The target is a TOBE domain-containing protein from Flammeovirga, and the sequence shown may be just one domain of it. TOBE domains are small, strand-rich folds.

Target sequence: MNRFTGIITRIDGQQNIHQLSIQLNDVSFRALIIDHEINPINFSVGDKVGVIFKDSEVFMGKDHIEHISIQNQVSGVIKNIEIGDVLSRVFLETSIGMVSSLISSSSVKRLDFKKGEKACAFIKTNEIILEKI

The site is mostly strand surface: T5 through R10, then Q23 and L24, then G46, D47 and K48. Two loop stretches, N25 with D26 and S44 with V45, complete it. It is a mixed surface. I7, I8, L24 and V45 are greasy, T5, T9, Q23 and N25 are polar, and R10, D47 and K48 carry charge. Exposed backbone offers hydrogen bonds too.

The binder is an 81-residue helical miniprotein that meets this site mainly with its third and fourth helices.

Starting binder sequence: SPETKEEIAEKIIAKFAELDGEKGKEAARILAEKAKGMSKGEEPEKLFVRTAARFINELVPEGSEPEKELFSLAFRLPMAN

Predicted structure:
Amino acid sequence: MNRFTGIITRIDGQQNIHQLSIQLNDVSFRALIIDHEINPINFSVGDKVGVIFKDSEVFMGKDHIEHISIQNQVSGVIKNIEIGDVLSRVFLETSIGMVSSLISSSSVKRLDFKKGEKACAFIKTNEIILEKI
Amino acid sequence: SPETKEEIAEKIIAKFAELDGEKGKEAARILAEKAKGMSKGEEPEKLFVRTAARFINELVPEGSEPEKELFSLAFRLPMAN
């Protein structure tokens, strides 16, 4: 589970559907929040929040991709790789902290991910969980 | 050496004072007043950060280098000593 602290900088949208912008160090994340009658949104610009996403929801690539719909992209250097038979965990050292990604071992091999090399982590806006601090 | 909360606040205020026109200078004055209370606790600090974020959204073009710099400063402020 990835967990970081951020500051809400912008809230867009109306009624039930909002996109929040959250500053994490020098990176701006986007989170899609759907309000429900039982759990209404209660965030404000300037709030300090926890930013949480599963390592299984982190995609990995070799570099930033400009022409793709995934808005959250964080570049860094591979610190370590824990190789399993089917799944591998990639640890990416970034400006926001250590990002953990759980991807197939065949993907690690195919993309030739190695300790000390550059890579980029990708996280969809709807996979972000926000927590009030 | 790590920046203090006061040093970060001063940078934010200065960047608003450098904006063209009266609105930037007015934002800087308001932020300077709120900065006086920040050492007294978490609530005055939250008020400073919230006010700064609102002014950034109002006065600074989205996606610009000044916007990126200001939001980075606003992030670092509550994390500093």

Everything below, shapes and effects alike, is what a structure prediction model expects; none of it is measured, and real binding may differ. Each candidate is compared with the baseline, meaning the best design so far.

The first candidate changes N to E at position 57, on helix 3. In the baseline, N57 makes a hydrogen bond to the backbone of the target's T9. The predicted affinity conferred by N to E at position 57 trails that of the baseline, which stays as it was. The model doesn't settle on a trustworthy placement for the new side chain, so its contacts can't be read. A plausible reason is that E swaps a neutral amide for a longer, negatively charged group, which may not replace the bond to T9.

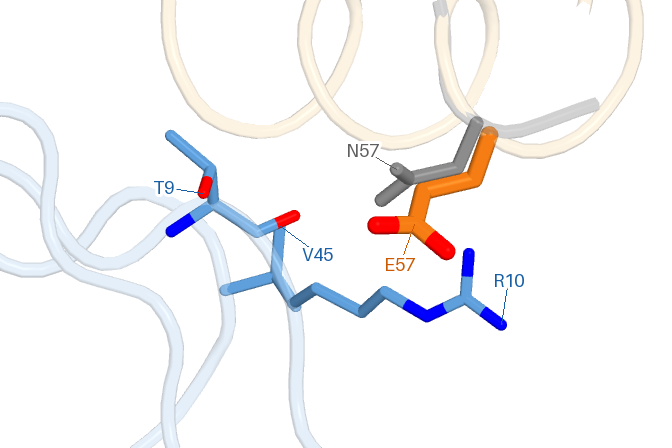
N57E laid onto the earlier design's pose, with the old side chain in gray, the new one in orange and target residues T9, R10 and V45 in blue. These views use one predicted model apiece and draw its polar contacts as dashes; the text goes by what most predictions agree on, which may be fewer bonds.

Next comes R to F at position 50, also on helix 3. The binder's R50 does two jobs: it forms a salt bridge with the target's D47 and a hydrogen bond to the backbone of V45. Predicted binding verdict, R to F at position 50 in the binder: worsened. The baseline is kept. The new pose is too uncertain to interpret, but phenylalanine has no charge to offer D47, and that probably matters here.

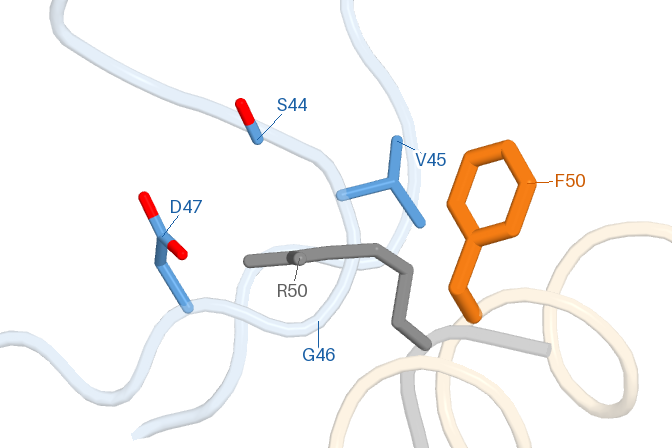
R50F, shown with target residues S44, V45, G46 and D47.

The third candidate moves to helix 4, with F to Y at position 71. The baseline's F71 lies against T9 and Q23 of the target. If you make F to Y at position 71 in this binder, predicted binding to the target goes down, so F71 remains. The two side chains differ by a single hydroxyl, so the added polarity may be unwelcome at this spot. With no reliable pose for Y71, that stays a guess.

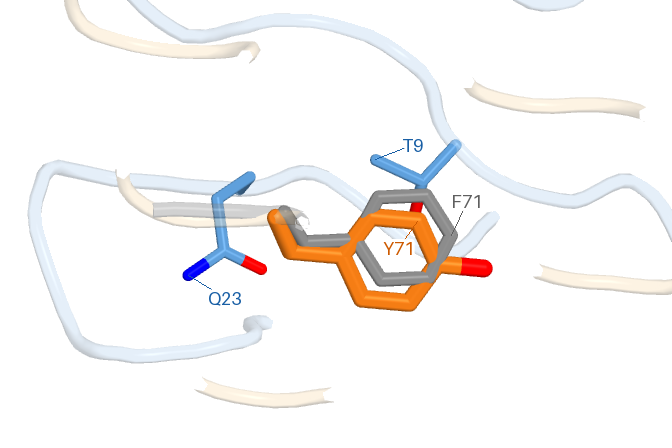
F71Y, shown with target residues T9 and Q23.

Now two changes together: N to K at position 57 and E to D at position 62. N57 holds the backbone of T9, while E62, in a binder loop, forms a salt bridge with the target's R10. Relative to the baseline, the pair makes the modelled interaction with the target weaker, and neither change is kept. The contacts of both new residues are unclear. Aspartate keeps the negative charge but is shorter, and lysine brings a positive charge close to R10's neighborhood; either could contribute, and this candidate can't separate them.

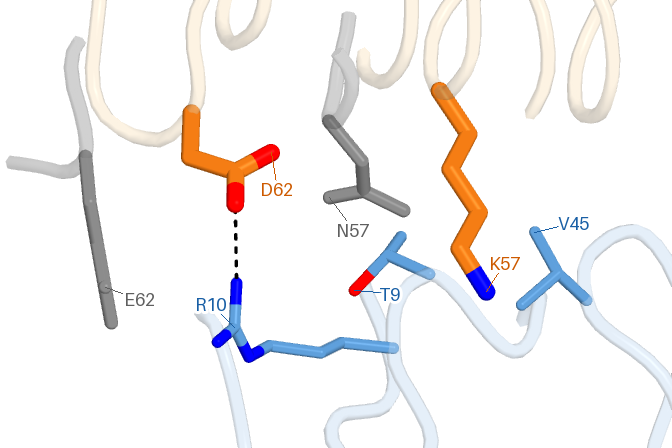
N57K and E62D, shown with target residues T9, R10 and V45.

Another pair follows: N to Y at position 57 and M to Y at position 79. N57 has its bond to the T9 backbone, and M79, near the end of helix 4, rests against T5 and K48. The entry for N to Y at 57 with M to Y at 79 lists its predicted effect on binding as unfavorable. The baseline stands. No dependable placement emerges for either tyrosine. Both are bulky aromatic rings, and size may be the trouble, though which one costs more is unknown.

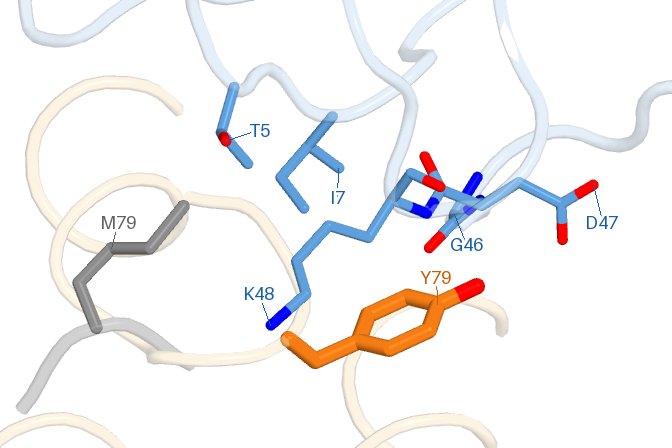
M79Y laid onto the earlier design's pose, shown with target residues T5, I7, G46, D47 and K48.

The next candidate combines A to S at position 52 with F to Y at position 75. A52 has no steady contact with the target. F75, on helix 4, covers G6, Q23, L24 and N25. Within the binder, this pair of changes is predicted to increase its affinity for the target, and both are carried forward into a new baseline. S52 still makes no steady contact, whereas Y75 keeps all of F75's neighbors and adds I7. Tyrosine retains the aromatic ring and adds a polar hydroxyl, which may suit a patch that mixes greasy and polar residues, but S52 could have helped indirectly.

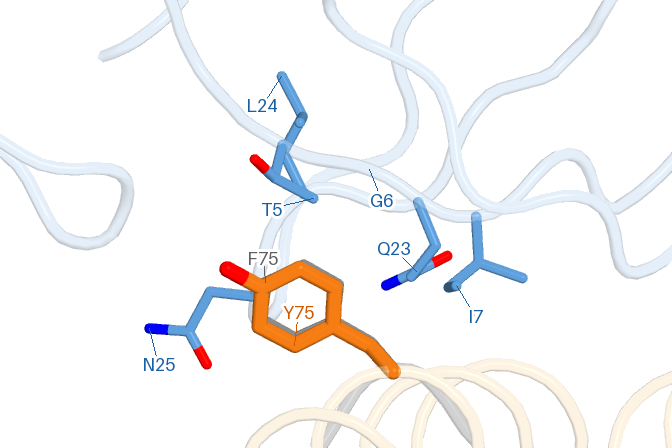
F75Y, shown with target residues T5, G6, I7, Q23, L24 and N25.

Position 50 returns, this time as R to S, alongside M to V at position 79. In the current baseline R50 has its salt bridge with D47, and M79 touches T5. The predicted affinity conferred by R to S at 50 with M to V at 79 trails that of the baseline by a wide margin, so both original residues stay. The new contacts can't be assigned with confidence. Serine is short and uncharged, so the salt bridge is a likely loss; valine is also smaller than methionine, and its share is unresolved.

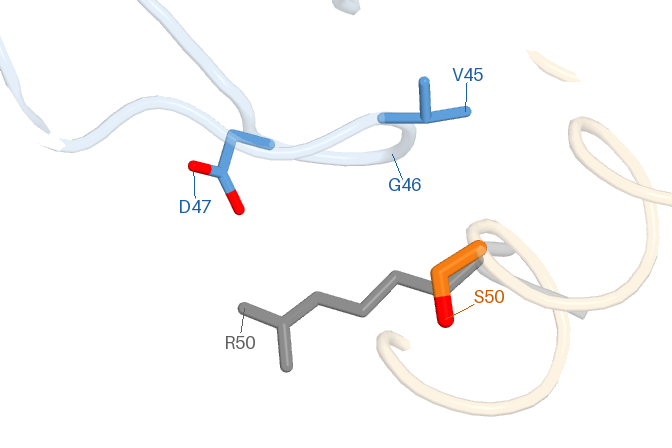
R50S, shown with target residues V45, G46 and D47.

The next change is A to M at position 74 on helix 4, where the small A74 only grazes the target's I7. Predicted binding verdict, A to M at position 74 in the binder: worsened. Alanine is retained. Yet M74 now sits firmly against I7, a contact that looks like a gain on paper. The contacts don't explain the result.

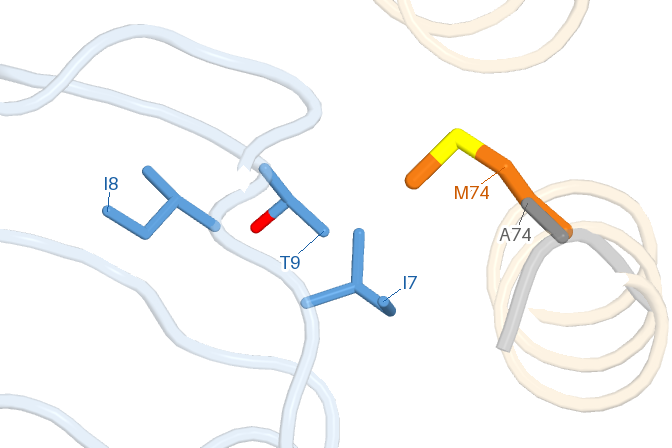
A74M, shown with target residues I7, I8 and T9.

Two changes come next: E to R at position 62 and M to L at position 79. E62 pairs with the target's R10, and M79 with T5. If you make both changes in this binder, predicted binding to the target goes down, and the baseline is unchanged. R62 still lies against R10, but two positive charges now face each other where opposite charges used to meet. L79, meanwhile, has no steady contact. The charge clash is a sensible suspect, but the loss at 79 may share the blame.

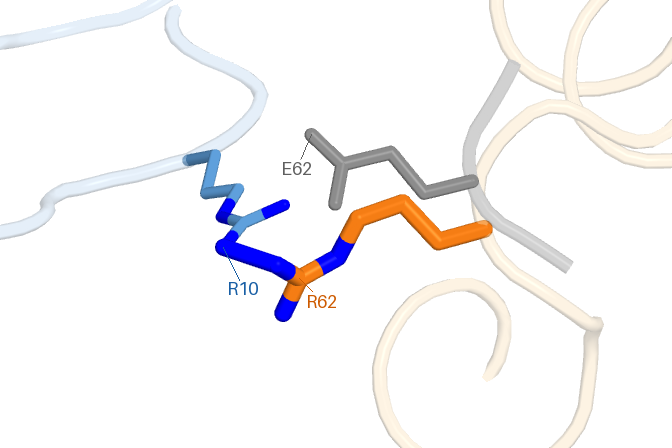
E62R, shown with target residue R10.

At position 78, on helix 4, the candidate changes P to V. P78 packs against the target's I7. Relative to the baseline, P to V at position 78 makes the modelled interaction with the target much stronger, and V78 joins the baseline. The valine keeps I7 and also reaches K48. Since this change is made alone, the predicted gain belongs to it; a greasy, branched side chain is a natural partner for isoleucine.

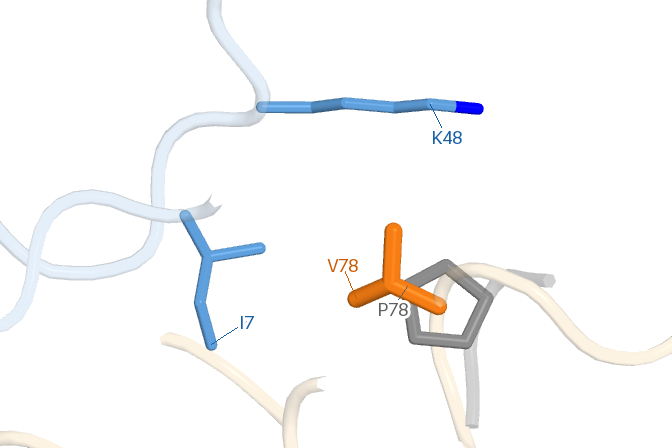
P78V, shown with target residues I7 and K48.

The following candidate puts charges into helix 4: Y to K at position 75 and V to D at position 78. Y75 covers G6, Q23, L24 and N25, and V78 covers I7 and K48. The entry for this pair lists its predicted effect on binding as strongly unfavorable, and neither change is kept. The model can't place the new side chains reliably. The likely problem is that charged groups replace an aromatic ring and a greasy side chain beside L24 and I7, though the two effects can't be split.

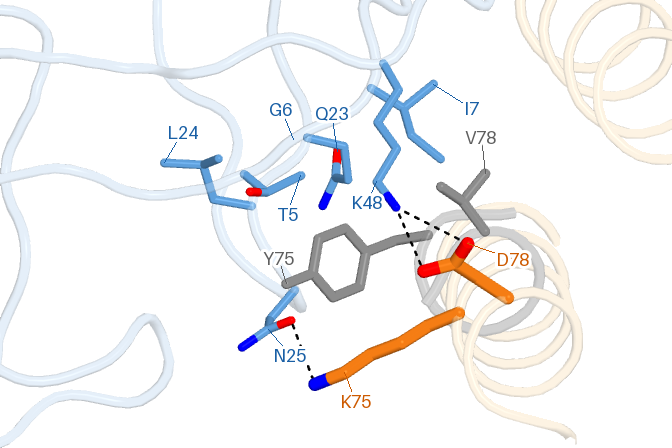
Y75K and V78D, shown with target residues T5, G6, I7, Q23, L24, N25 and K48.

Back on helix 3, the change is A to V at position 53, where A53 just brushes the target's V45 and G46. Within the binder, the A to V change at position 53 is predicted to increase its affinity for the target, and it is carried forward. V53 now packs against T9 and V45. The extra greasy bulk probably fills space that alanine leaves open.

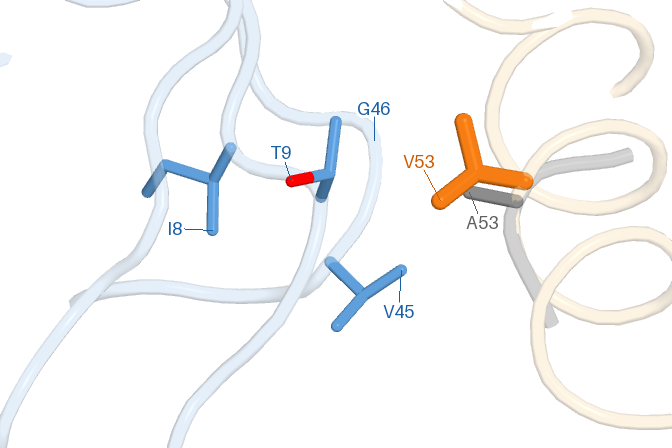
A53V, shown with target residues I8, T9, V45 and G46.

Next, F to A at position 71 is paired with A to L at position 74. F71 packs against T9 and Q23, while A74 lightly touches I7. The predicted affinity conferred by F to A at 71 with A to L at 74 trails that of the baseline, which holds. A71 keeps Q23 but loses T9, L74 finds no steady contact, and Y75 lets go of G6. Losing a large aromatic side chain probably hurts, but the leucine may also contribute.

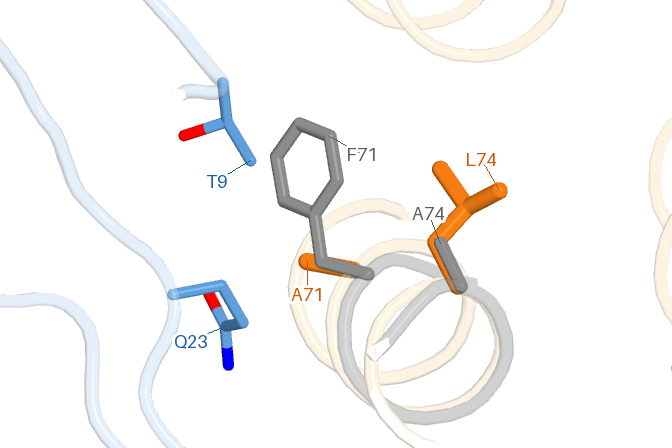
F71A and A74L, shown with target residues T9 and Q23.

Another pair revisits two positions: R to F at position 50 and F to W at position 71. R50 holds D47 through its salt bridge, and F71 covers T9 and Q23. Predicted binding verdict, R to F at 50 with F to W at 71 in the binder: much worsened. Both changes are dropped. W71 touches the same two residues as before, while F50 merely skims V45 and the salt bridge is gone. That lost charge pairing is the clearest suspect, without clearing the tryptophan.

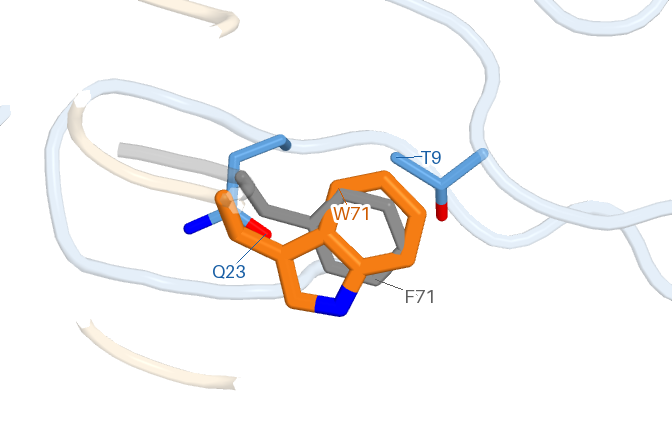
F71W, shown with target residues T9 and Q23.

The next candidate joins V to S at position 49 with S to Q at position 72. V49, on helix 3, packs against G46; S72, on helix 4, has only faint contact with Q23 and N25. If you make both changes in this binder, predicted binding to the target goes up, and both enter the baseline. S49 makes a hydrogen bond to the backbone of G46, and Q72 packs against D26. Elsewhere, R50 gains S44 and V53 gains G46. Polar side chains seem to suit these edges, though the credit is shared.

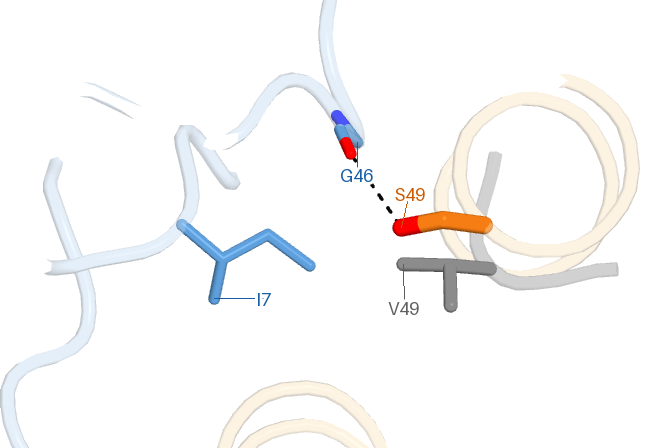
V49S, shown with target residues I7 and G46.

Now S to A at position 49 comes with R to D at position 54. S49 has its bond to the G46 backbone, and R54 barely meets V45. Relative to the baseline, the pair makes the modelled interaction with the target weaker, so S49 and R54 stay. A49 can only graze I7 and G46, and D54 touches V45 as lightly as R54 did. R50 loses S44 and V53 loses G46, although Q72 gains contact with N25, including a hydrogen bond. Alanine can't replace serine's hydrogen bond, a likely part of the cost; the charge reversal at 54 may be another.

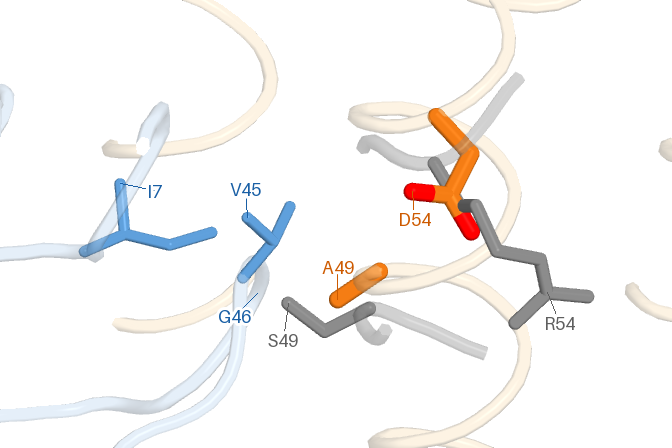
S49A and R54D, shown with target residues I7, V45 and G46.

The last candidate changes Y to F at position 75 and M to L at position 79. Y75 packs against G6, Q23, L24 and N25, and M79 against T5. The entry for this pair lists its predicted effect on binding as strongly unfavorable, and the baseline remains. The binder takes up a different pose, in which neither new residue has a steady contact with the target. Losing tyrosine's hydroxyl may matter, but why such modest changes would shift the whole pose isn't clear from the contacts.

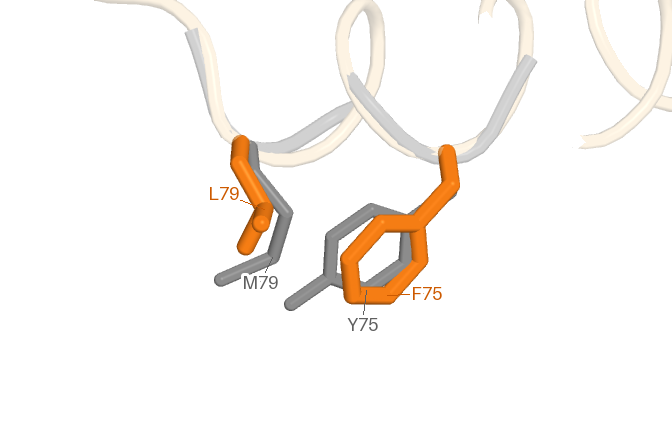
Y75F and M79L, with the old binder laid onto the new pose and no target residue close enough to be drawn.

The best design overall is therefore the baseline that gained S49 and Q72, which also carries S52, V53, Y75 and V78. It is predicted to bind far more strongly than the starting design, through a confidently modelled interface.

Final binder sequence: SPETKEEIAEKIIAKFAELDGEKGKEAARILAEKAKGMSKGEEPEKLFSRTSVRFINELVPEGSEPEKELFQLAYRLVMAN

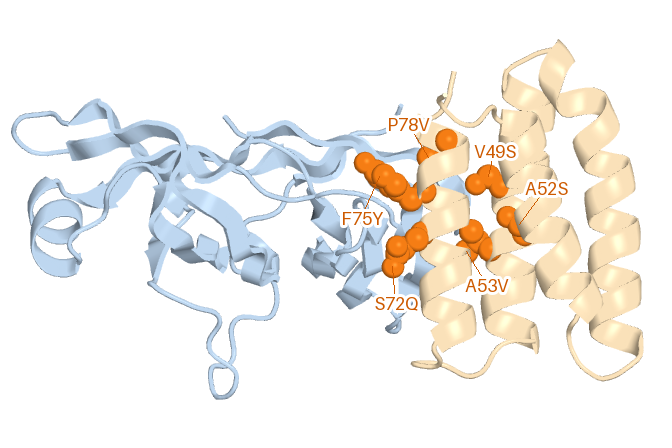
The whole final complex, with the target in pale blue, the binder in pale orange and the side chains that differ from the start as orange spheres.

What does this target want from a binder? On helix 3, the predictions favor arginine at 50, facing D47: every uncharged substitute fares worse, including phenylalanine on its own. Asparagine at 57 suits the T9 backbone better than glutamate, and lysine and tyrosine also do worse, though in company. Valine at 53 is a clear gain over alanine beside T9 and V45. Serine at 49 looks useful for its bond to the G46 backbone, but it is only ever tested with a partner.

On helix 4, keep phenylalanine at 71, a small alanine at 74 and greasy valine at 78 against I7. Tyrosine at 75 seems preferable to phenylalanine, and glutamine at 72 seems to help near D26, both with shared credit. Methionine at 79 is best left alone, since each replacement comes in a losing pair. In the loop, glutamate at 62 is the sensible match for R10.

What to avoid, on these predictions, is giving up the charge pairing with D47, placing positive charge against R10, or putting charged groups where helix 4 covers I7 and L24. And an added contact is no guarantee: methionine at 74 gains one and still loses ground.